Side-chain replacements in a nanobody against an MmcQ/YjbR family protein

The target is an MmcQ/YjbR family DNA-binding protein from an Acidobacteriota bacterium.

Target sequence: MSYEAMRRLALALPGVEEGTCYGTPAWRVAGKLFARLREDGALVLRTDLDERERLMSSDPEAFYVTDHYLAYPWVLVRLSNVRRDRLRALIDSAWQRSAPKTLRADVGPRGKKA

Starting nanobody, numbered sequentially along the chain: EVQLVESGGGLVQPGGSLRLSCAASGVSPNIIAMGWFRQAPGKGREFVATHARVKSGYRTNYADSVKGRFTISRDNAGNSVYLQMNSLRAEDTAVYYCLFEEELRPAGGYTYDYWGQGTQVTVSS

The predicted pose of the binder on its target:
């Protein structure tokens, strides 16, 4: 995935604003950071610690963490090693972890179609 | 609180130059980056350039579309940031917004962006 393609995926979500985090591009919803670009090109993406471990175990070429983020619910992504459909799902999930209820999509009642 | 005032915008022909300035008041010592975004009609704001504090000094960051044509700098006091724009093109037409980034807490992305009101840059023949 390229930076521009990733950027377009993030900005397509409701209420997303582009700004900076430590001088590089970052994406927030309602003031809460869910993604940022590092100066080395890695995408830092909001997750949870269990999901991060699953991602890193399943695809260590694409997903990793540094000591700086180890205790925090973030994963680092090598954009060149992640397909668009997978990255979209991860960005959507990161956004949902940070977005207020009023912006989150209502997926409808589970299990039963009325 | 922090106030940012941009100046230096205007109308210029393709190939021309402009120098944007942004003066800040009410800034704290925790400003860790200063820079510019721009917004063309019908588009979202996009990153242009920053001058950012790093452990060993400062780093400049540029969008690929402006590298080699635009140069960011700041004054010694850190209250002003400048954007020298050379070899201007029609696609550079936008409102340019100054930003100053404050670090609210160490680590974890707890930072805040202050935005100016914008200055119009129009590149047309």
């Amino acid at each position: 995935m390229s930076y521009e393609a990733m950027r377009r995926l993030a900005l397509a979500l409701p209420g997303v604003e582009e700004g900076t985090c430590y001088g590089t591009p970052a994406w927030r919803v309602a003031g809460k950071l869910f993604a940022r670009l590092r100066e080395d090109g890695a995408l830092v993406l909001r997750t949870d610690l269990d999901e991060r471990e699953r991602l890193m175990s399943s695809d260590p070429e694409a997903f990793y963490v540094t000591d700086h983020y180890l205790a925090y619910p973030w994963v680092l992504v090598r954009l060149s090693n992640v397909r668009r459909d997978r990255l979209r799902a991860l960005i959507d999930s990161a956004w949902q972890r940070s977005a207020p209820k009023t912006l989150r999509a209502d997926v409808g009642p589970r299990g039963k179609k009325a | 609180e922090v106030q940012l005032v941009e100046s230096g915008g205007g109308l210029v022909q393709p190939g021309g130059s402009l120098r944007l300035s942004c003066a800040a008041s009410g800034v704290s010592p925790n400003i860790i980056a200063m820079g510019w975004f721009r917004q063309a009609p019908g588009k979202g704001r996009e990153f242009v350039a920053t001058h950012a504090r790093v452990k060993s000094g400062y780093r400049t960051n540029y969008a690929d579309s402006v590298k080699g044509r635009f140069t960011i700098s700041r004054d010694n006091a850190g209250n002003s940031v400048y954007l020298q724009m050379n070899s201007l093109r029609a696609e550079d037409t936008a409102v340019y917004y100054c930003l100053f980034e404050e670090e609210l807490r160490p680590a974890g992305g707890y930072t805040y962006d202050y935005w100016g009101q914008g200055t119009q840059v129009t590149v047309s023949s």

Nothing here is measured: every structure and every outcome is a computed prediction.

1. The first step changes binder Ile32 to Phe in CDR1 and Arg59 to Asn in CDR2. Ile32 rests against target Tyr22, and Arg59 forms a salt bridge with target Glu39. In short, binding is predicted to be worse, and the starting design remains the running best. Phe32 still meets Tyr22, as binder Glu101 now does too, but the short, neutral Asn59 hardly reaches Glu39. Either the lost charge pair or the bulkier ring could be responsible.

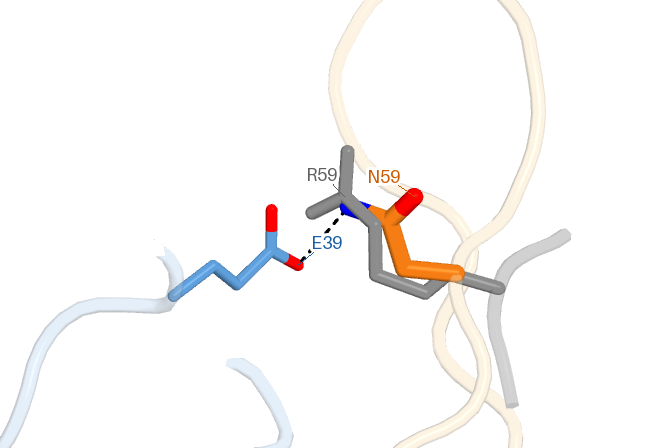
Arg59 to Asn beside target Glu39, with the old side chain gray, the new one orange and target residues blue, as in all the close-ups. Only one of the repeated predictions is pictured each time, with dashes for its possible hydrogen bonds; the text counts only contacts that most of the models share.

2. Binder Ala52 to Val in CDR2 is paired with Glu103 to Met in CDR3. Ala52 only grazes target Tyr22 and Gly23, while Glu103 lies against Tyr22 and hydrogen-bonds to it. The predicted outcome is essentially no change, and neither replacement is kept. Val52 gains contact with Tyr22 and Gly23, whereas Met103 almost loses touch with Tyr22, so a gain and a loss may cancel.

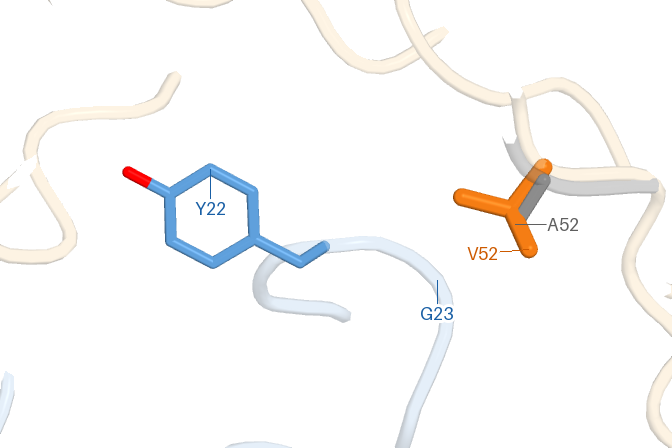
Ala52 to Val, with target Tyr22 and Gly23.

3. The replacement is binder Glu101 to Pro, in CDR3. The glutamate lies along target Thr20 and Cys21 and hydrogen-bonds to Thr20 and to the backbone of Tyr22 and Gly23. Following this change, the target is expected to be bound far worse than by the running best. The variant has no reliable placement on the target. Proline cannot supply those side-chain hydrogen bonds, which probably anchor the binder to this target loop.

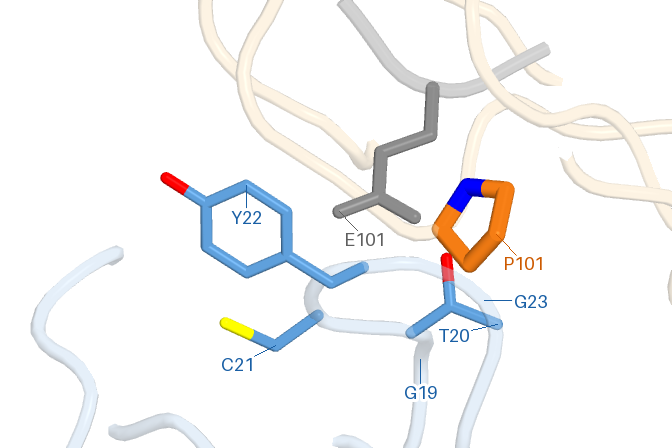
Glu101 to Pro, laid onto the earlier design's pose, with target Gly19 through Gly23.

4. This step changes binder Ala33 to Leu in CDR1, where the methyl group makes only glancing contact with target Gly23. Of the two designs, the running best is by far the better predicted binder. No trustworthy arrangement of the complex emerges for the variant. The likely reason is that the target loop passes too close to admit a larger side chain.

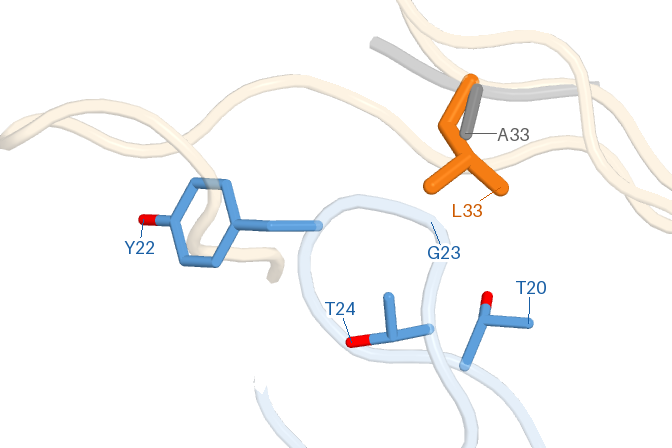
Ala33 to Leu, laid onto the earlier design's pose, with target Thr20, Tyr22, Gly23 and Thr24.

5. Next is binder Gly108 to Phe, in CDR3. The glycine just brushes target His68 and Trp74. The binder with Phe108 is a stronger predicted hit and becomes the running best. The ring settles against target Leu33, Arg36, Tyr69 and Trp74, a patch assembled from strands and a helix. It probably helps by covering aromatic and aliphatic surface that the binder has so far left largely unused.

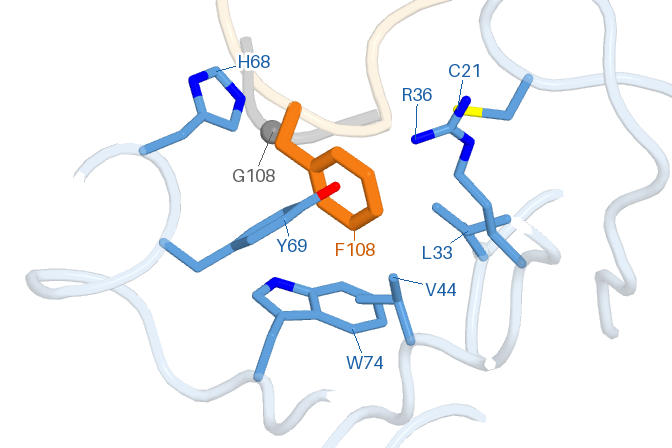
Gly108 to Phe, with target Cys21, Leu33, Arg36, Val44, His68, Tyr69 and Trp74.

6. Binder Ala33 to Asn comes together with Leu99 to Met in CDR3. Ala33 is at the edge of contact with target Gly23, and Leu99 leans on target Thr20. In brief, much worse binding is likely, and both are discarded. The model cannot place this variant with confidence. Crowding at position 33 would agree with step 4, although a contribution from Met99 cannot be excluded.

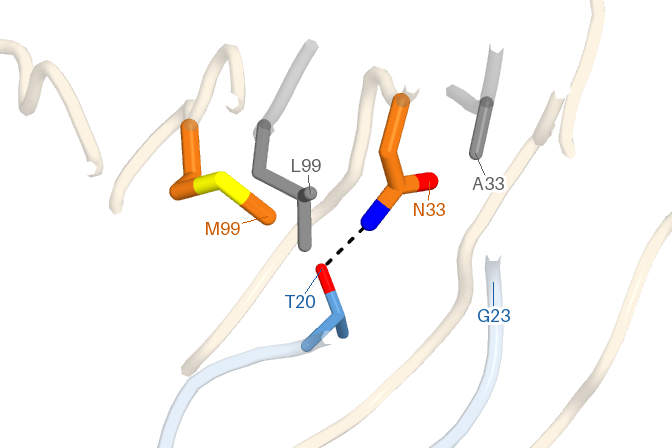
Ala33 to Asn and Leu99 to Met, with target Thr20 and Gly23.

7. This step combines binder Ile32 to Val with Asp113 to Leu in CDR3. Ile32 contacts target Tyr22, and Asp113 hydrogen-bonds to the backbone and side chain of target Thr20. The computed outcome for engagement of the target is an improvement, and both replacements enter the running best. Val32 retains Tyr22, and Leu113 gives up the hydrogen bonds to lie against target Gly19. Binder framework residue Phe47 gains a backbone hydrogen bond to target Glu18 and contact with Thr20. The loop may sit more snugly as a whole, but neither replacement can be credited alone.

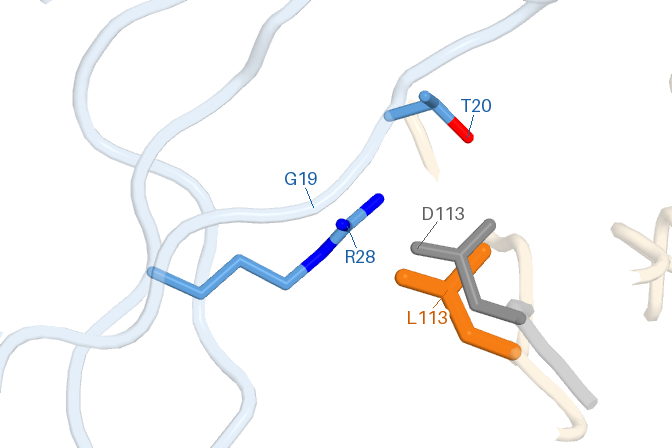
Asp113 to Leu, with target Gly19, Thr20 and Arg28.

8. The replacement is binder Gly109 to Leu, in CDR3. Gly109 has only marginal contact with target Cys21, Arg28 and Leu33. With this change, the target is predicted to be bound better, and the variant takes over as the running best. Leu109 nestles among target Cys21, Tyr22, Leu33, Tyr69 and Trp74. Its nonpolar side chain appears to fill a hollow between the target loop and the aromatic patch.

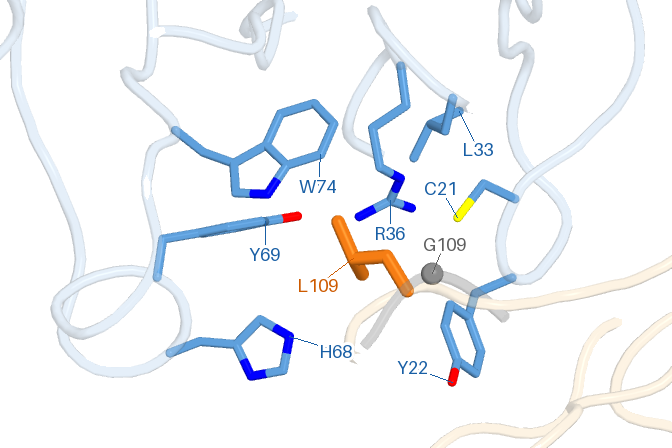
Gly109 to Leu, with target Cys21, Tyr22, Leu33, Arg36, His68, Tyr69 and Trp74.

9. This step changes binder Thr50 to Tyr in CDR2. The threonine sits against target Gly23 and hydrogen-bonds to its backbone. Between the two designs, the prediction strongly favors the running best. The variant finds no convincing binding position. Tyrosine also has a hydroxyl, but carries it at the far end of a ring that probably cannot fit so near the target backbone.

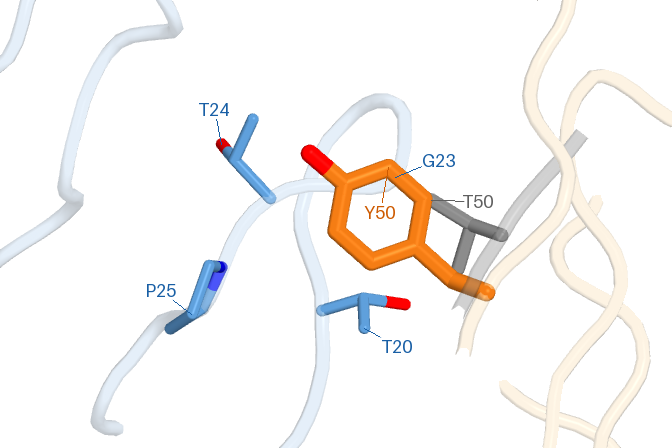
Thr50 to Tyr, with target Thr20, Gly23, Thr24 and Pro25.

10. Next is binder Leu99 to Ile, at a position in contact with target Thr20. The binder with Ile99 is predicted to be a comparable hit, and the running best keeps leucine. The isomer, branched nearer the backbone, scarcely reaches Thr20, which suggests that this particular contact contributes little.

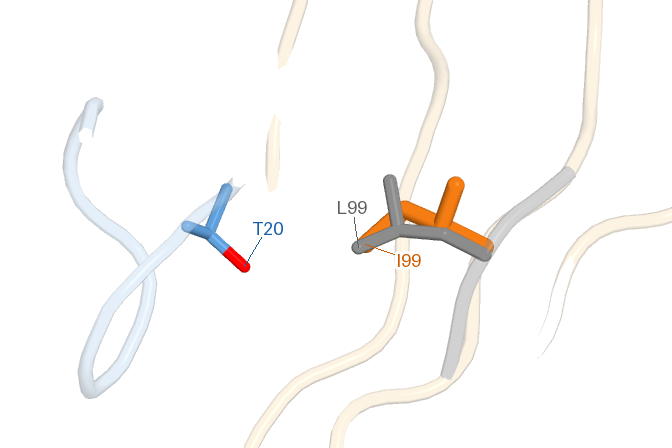
Leu99 to Ile, with target Thr20.

11. The replacement is binder Thr111 to Asp, in CDR3. Thr111 rests on target Tyr22 and hydrogen-bonds to Arg28 in a target strand. Put briefly, far worse binding is predicted, and threonine stays. The modelled complex becomes unreliable. Although aspartate could in principle pair with arginine, its charge may be poorly accommodated beside the Tyr22 ring and the binder's own Glu101.

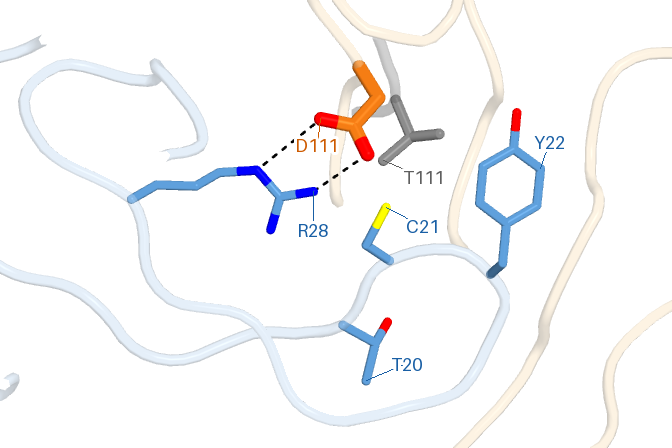
Thr111 to Asp, with target Thr20, Cys21, Tyr22 and Arg28.

12. This step changes binder Phe108 to Leu. In the running best, the ring now lies among target His68, Tyr69, Tyr72 and Trp74. The predicted outcome for engagement is a loss, so the replacement is dropped. Leu108 holds on to Tyr72 alone. A branched side chain seemingly takes up room here without matching the fit of a flat ring against aromatic neighbors.

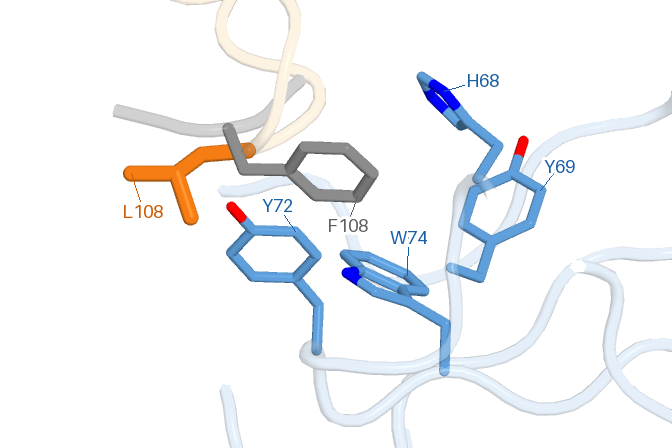
Phe108 to Leu, with target His68, Tyr69, Tyr72 and Trp74.

13. Next is binder Glu103 to Ile. The glutamate both touches target Tyr22 and hydrogen-bonds to it. After this replacement, the target is expected to be bound worse than by the running best. Ile103 preserves the contact but cannot form the hydrogen bond, the likely source of the loss. This fits step 2 if Val52 compensates for a similar loss there.

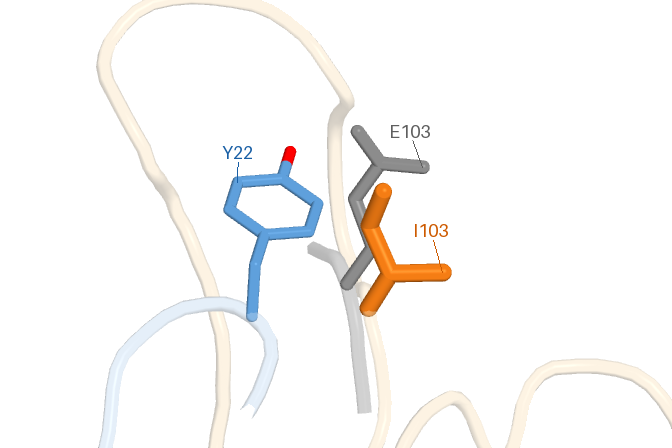
Glu103 to Ile, with target Tyr22.

14. The replacement is binder Leu109 to Pro. The leucine is surrounded by target Cys21, Tyr22, Leu33, Tyr69 and Trp74. Of the two designs, the better predicted binder is the running best. Pro109 reaches only Leu33, and binder Phe108 loses target Tyr72. Proline is probably too short to fill the hollow, and its constrained backbone may also displace its neighbor.

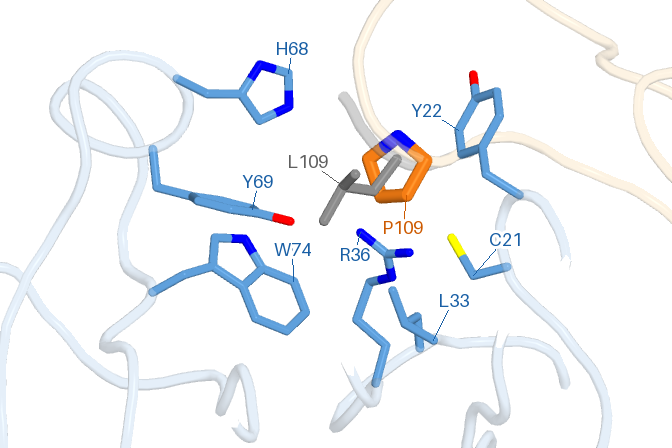
Leu109 to Pro, with target Cys21, Tyr22, Leu33, Arg36, His68, Tyr69 and Trp74.

15. This step changes binder Phe108 to Gly, removing the ring that contacts target His68, Tyr69, Tyr72 and Trp74. The binder with Gly108 is computed to be a comparable hit, and the running best retains Phe108. The backbone of Gly108 hydrogen-bonds to target Tyr22 and His68. Binder Leu109 trades Cys21, Tyr22 and Leu33 for His68, binder Pro106 meets Tyr72, and Arg59 regains its salt bridge with Glu39. With Leu109 present, unlike in step 5, glycine apparently allows an alternative fit that makes up for the ring.

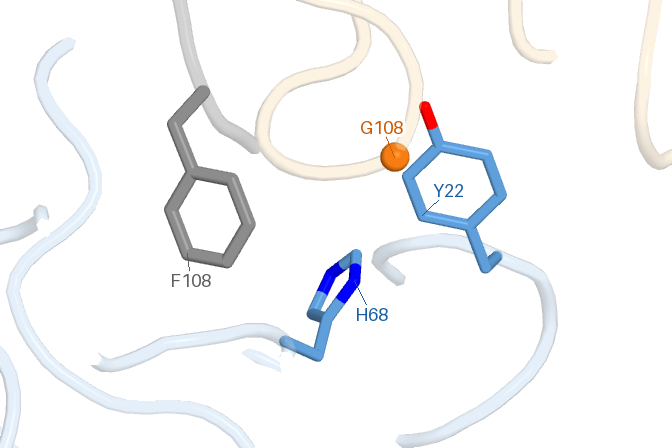
Phe108 to Gly, with the old binder laid onto the new pose beside target Tyr22 and His68.

16. Next is binder Thr111 to Glu, again at the residue that touches target Tyr22 and hydrogen-bonds to Arg28. The short answer is that binding is likely much worse, and the running best stands. As with aspartate, no dependable docking arrangement results. Extra reach does not help, suggesting that the site suits a compact, neutral side chain better than an acid.

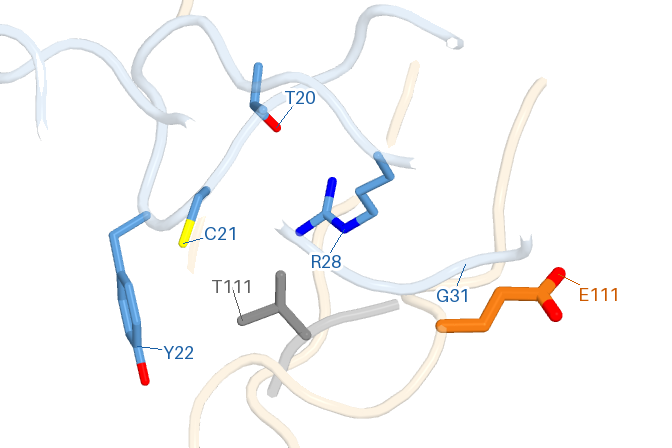
Thr111 to Glu, laid onto the earlier design's pose, with target Thr20, Cys21, Tyr22, Arg28 and Gly31.

17. The replacement is binder Val32 to Tyr, where valine lies against target Tyr22. The modelled outcome for engagement is a loss, and valine stays. Tyr32 maintains the contact and binder Arg59 recovers its salt bridge with Glu39, but Phe108 parts from target Trp74. The larger ring may nudge the binder out of its best fit, and Phe32 could be a similar burden in step 1.

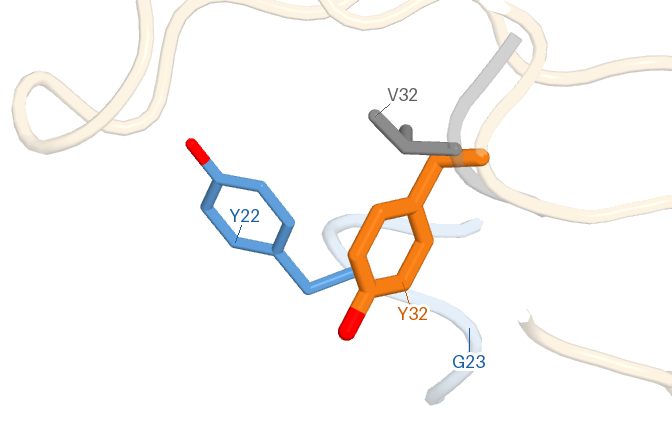
Val32 to Tyr, with target Tyr22 and Gly23.

18. This step changes binder Ala33 to Gln. The alanine lightly brushes target Tyr22 and Gly23. Following the replacement, the target is predicted to be bound far worse than by the running best. Gln33 contacts target Thr20 and hydrogen-bonds to its side chain and backbone, but the whole binder shifts. Binder Arg45 pairs with target Glu17, Thr50 bonds to Thr20 and Arg59 to the Gly23 backbone, while framework Phe37 loses Glu18, Gly19 and Thr20. The new polar contacts apparently cannot repay the disruption caused by a larger residue.

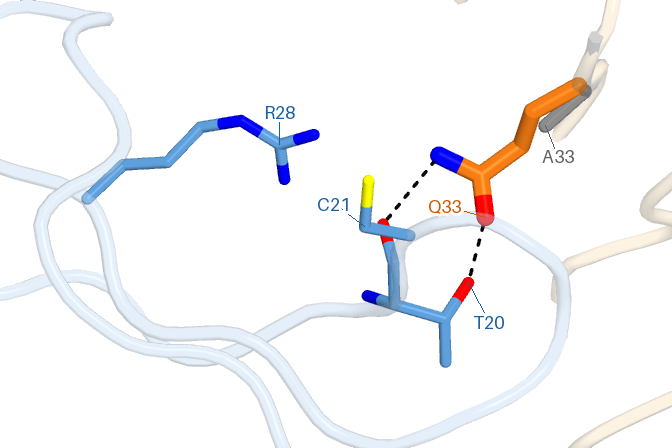
Ala33 to Gln, with the old binder laid onto the new pose beside target Thr20, Cys21 and Arg28.

19. Binder Glu101 to Asp is paired with Leu113 to Asn. Glu101 contacts target Thr20 and Cys21 and hydrogen-bonds to Thr20 and the Tyr22 and Gly23 backbone, while Leu113 covers target Gly19. Of the two designs, the running best is predicted to bind far better. The variant's position on the target is left uncertain. Aspartate keeps the charge but may be too short for the hydrogen bonds, consistent with step 3, though Asn113 may share the blame.

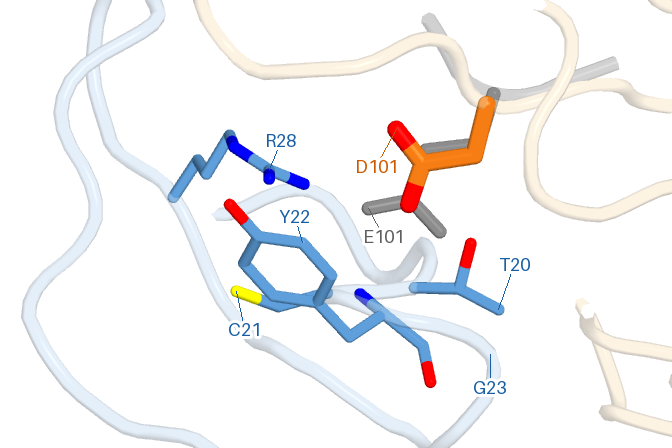
Glu101 to Asp, laid onto the earlier design's pose, with target Thr20 through Gly23 and Arg28.

The best design overall is the one from step 8, carrying Ile32 to Val, Gly108 to Phe, Gly109 to Leu and Asp113 to Leu. It is predicted to bind far better than the starting nanobody, with a confidently modelled interface.

Final sequence: EVQLVESGGGLVQPGGSLRLSCAASGVSPNIVAMGWFRQAPGKGREFVATHARVKSGYRTNYADSVKGRFTISRDNAGNSVYLQMNSLRAEDTAVYYCLFEEELRPAFLYTYLYWGQGTQVTVSS

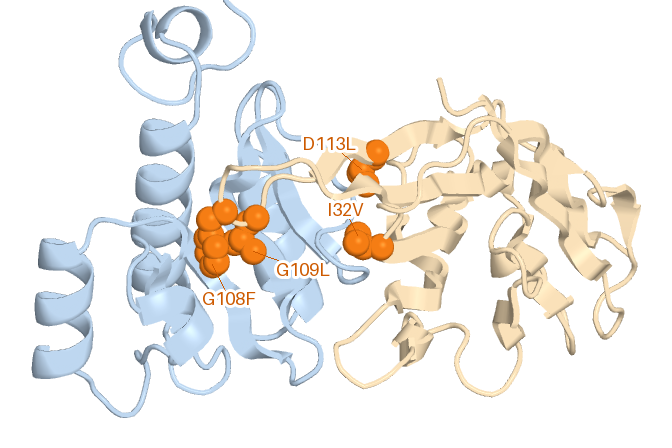
The whole final complex, with the target pale blue, the binder pale orange and side chains that differ from the start as orange spheres.

The predictions favor a binder that closely grips the target loop from Glu18 to Gly23. Binder Glu101 and Thr50 supply hydrogen bonds to its backbone, Glu103 bonds to Tyr22, and the small, neutral Thr111 links Tyr22 with Arg28. Compact residues suit the adjoining binder positions, with alanine at 33 and valine at 32, the latter adopted together with Leu113. Framework Phe37, Arg45, Phe47 and Asn61 add contacts that no step tests directly.

The predictions also favor nonpolar cover for the neighboring target patch of Leu33, His68, Tyr69, Tyr72 and Trp74. Leucine at binder position 109 fills the hollow there. Phenylalanine suits 108, although glycine does about as well once Leu109 is present, and position 99 accepts leucine or isoleucine.

They weigh most heavily against larger residues at 33, tyrosine at 50, acids at 111 and loss of the glutamate at 101. Tyrosine at 32, isoleucine at 103, leucine at 108 and proline at 109 carry smaller but clear predicted costs.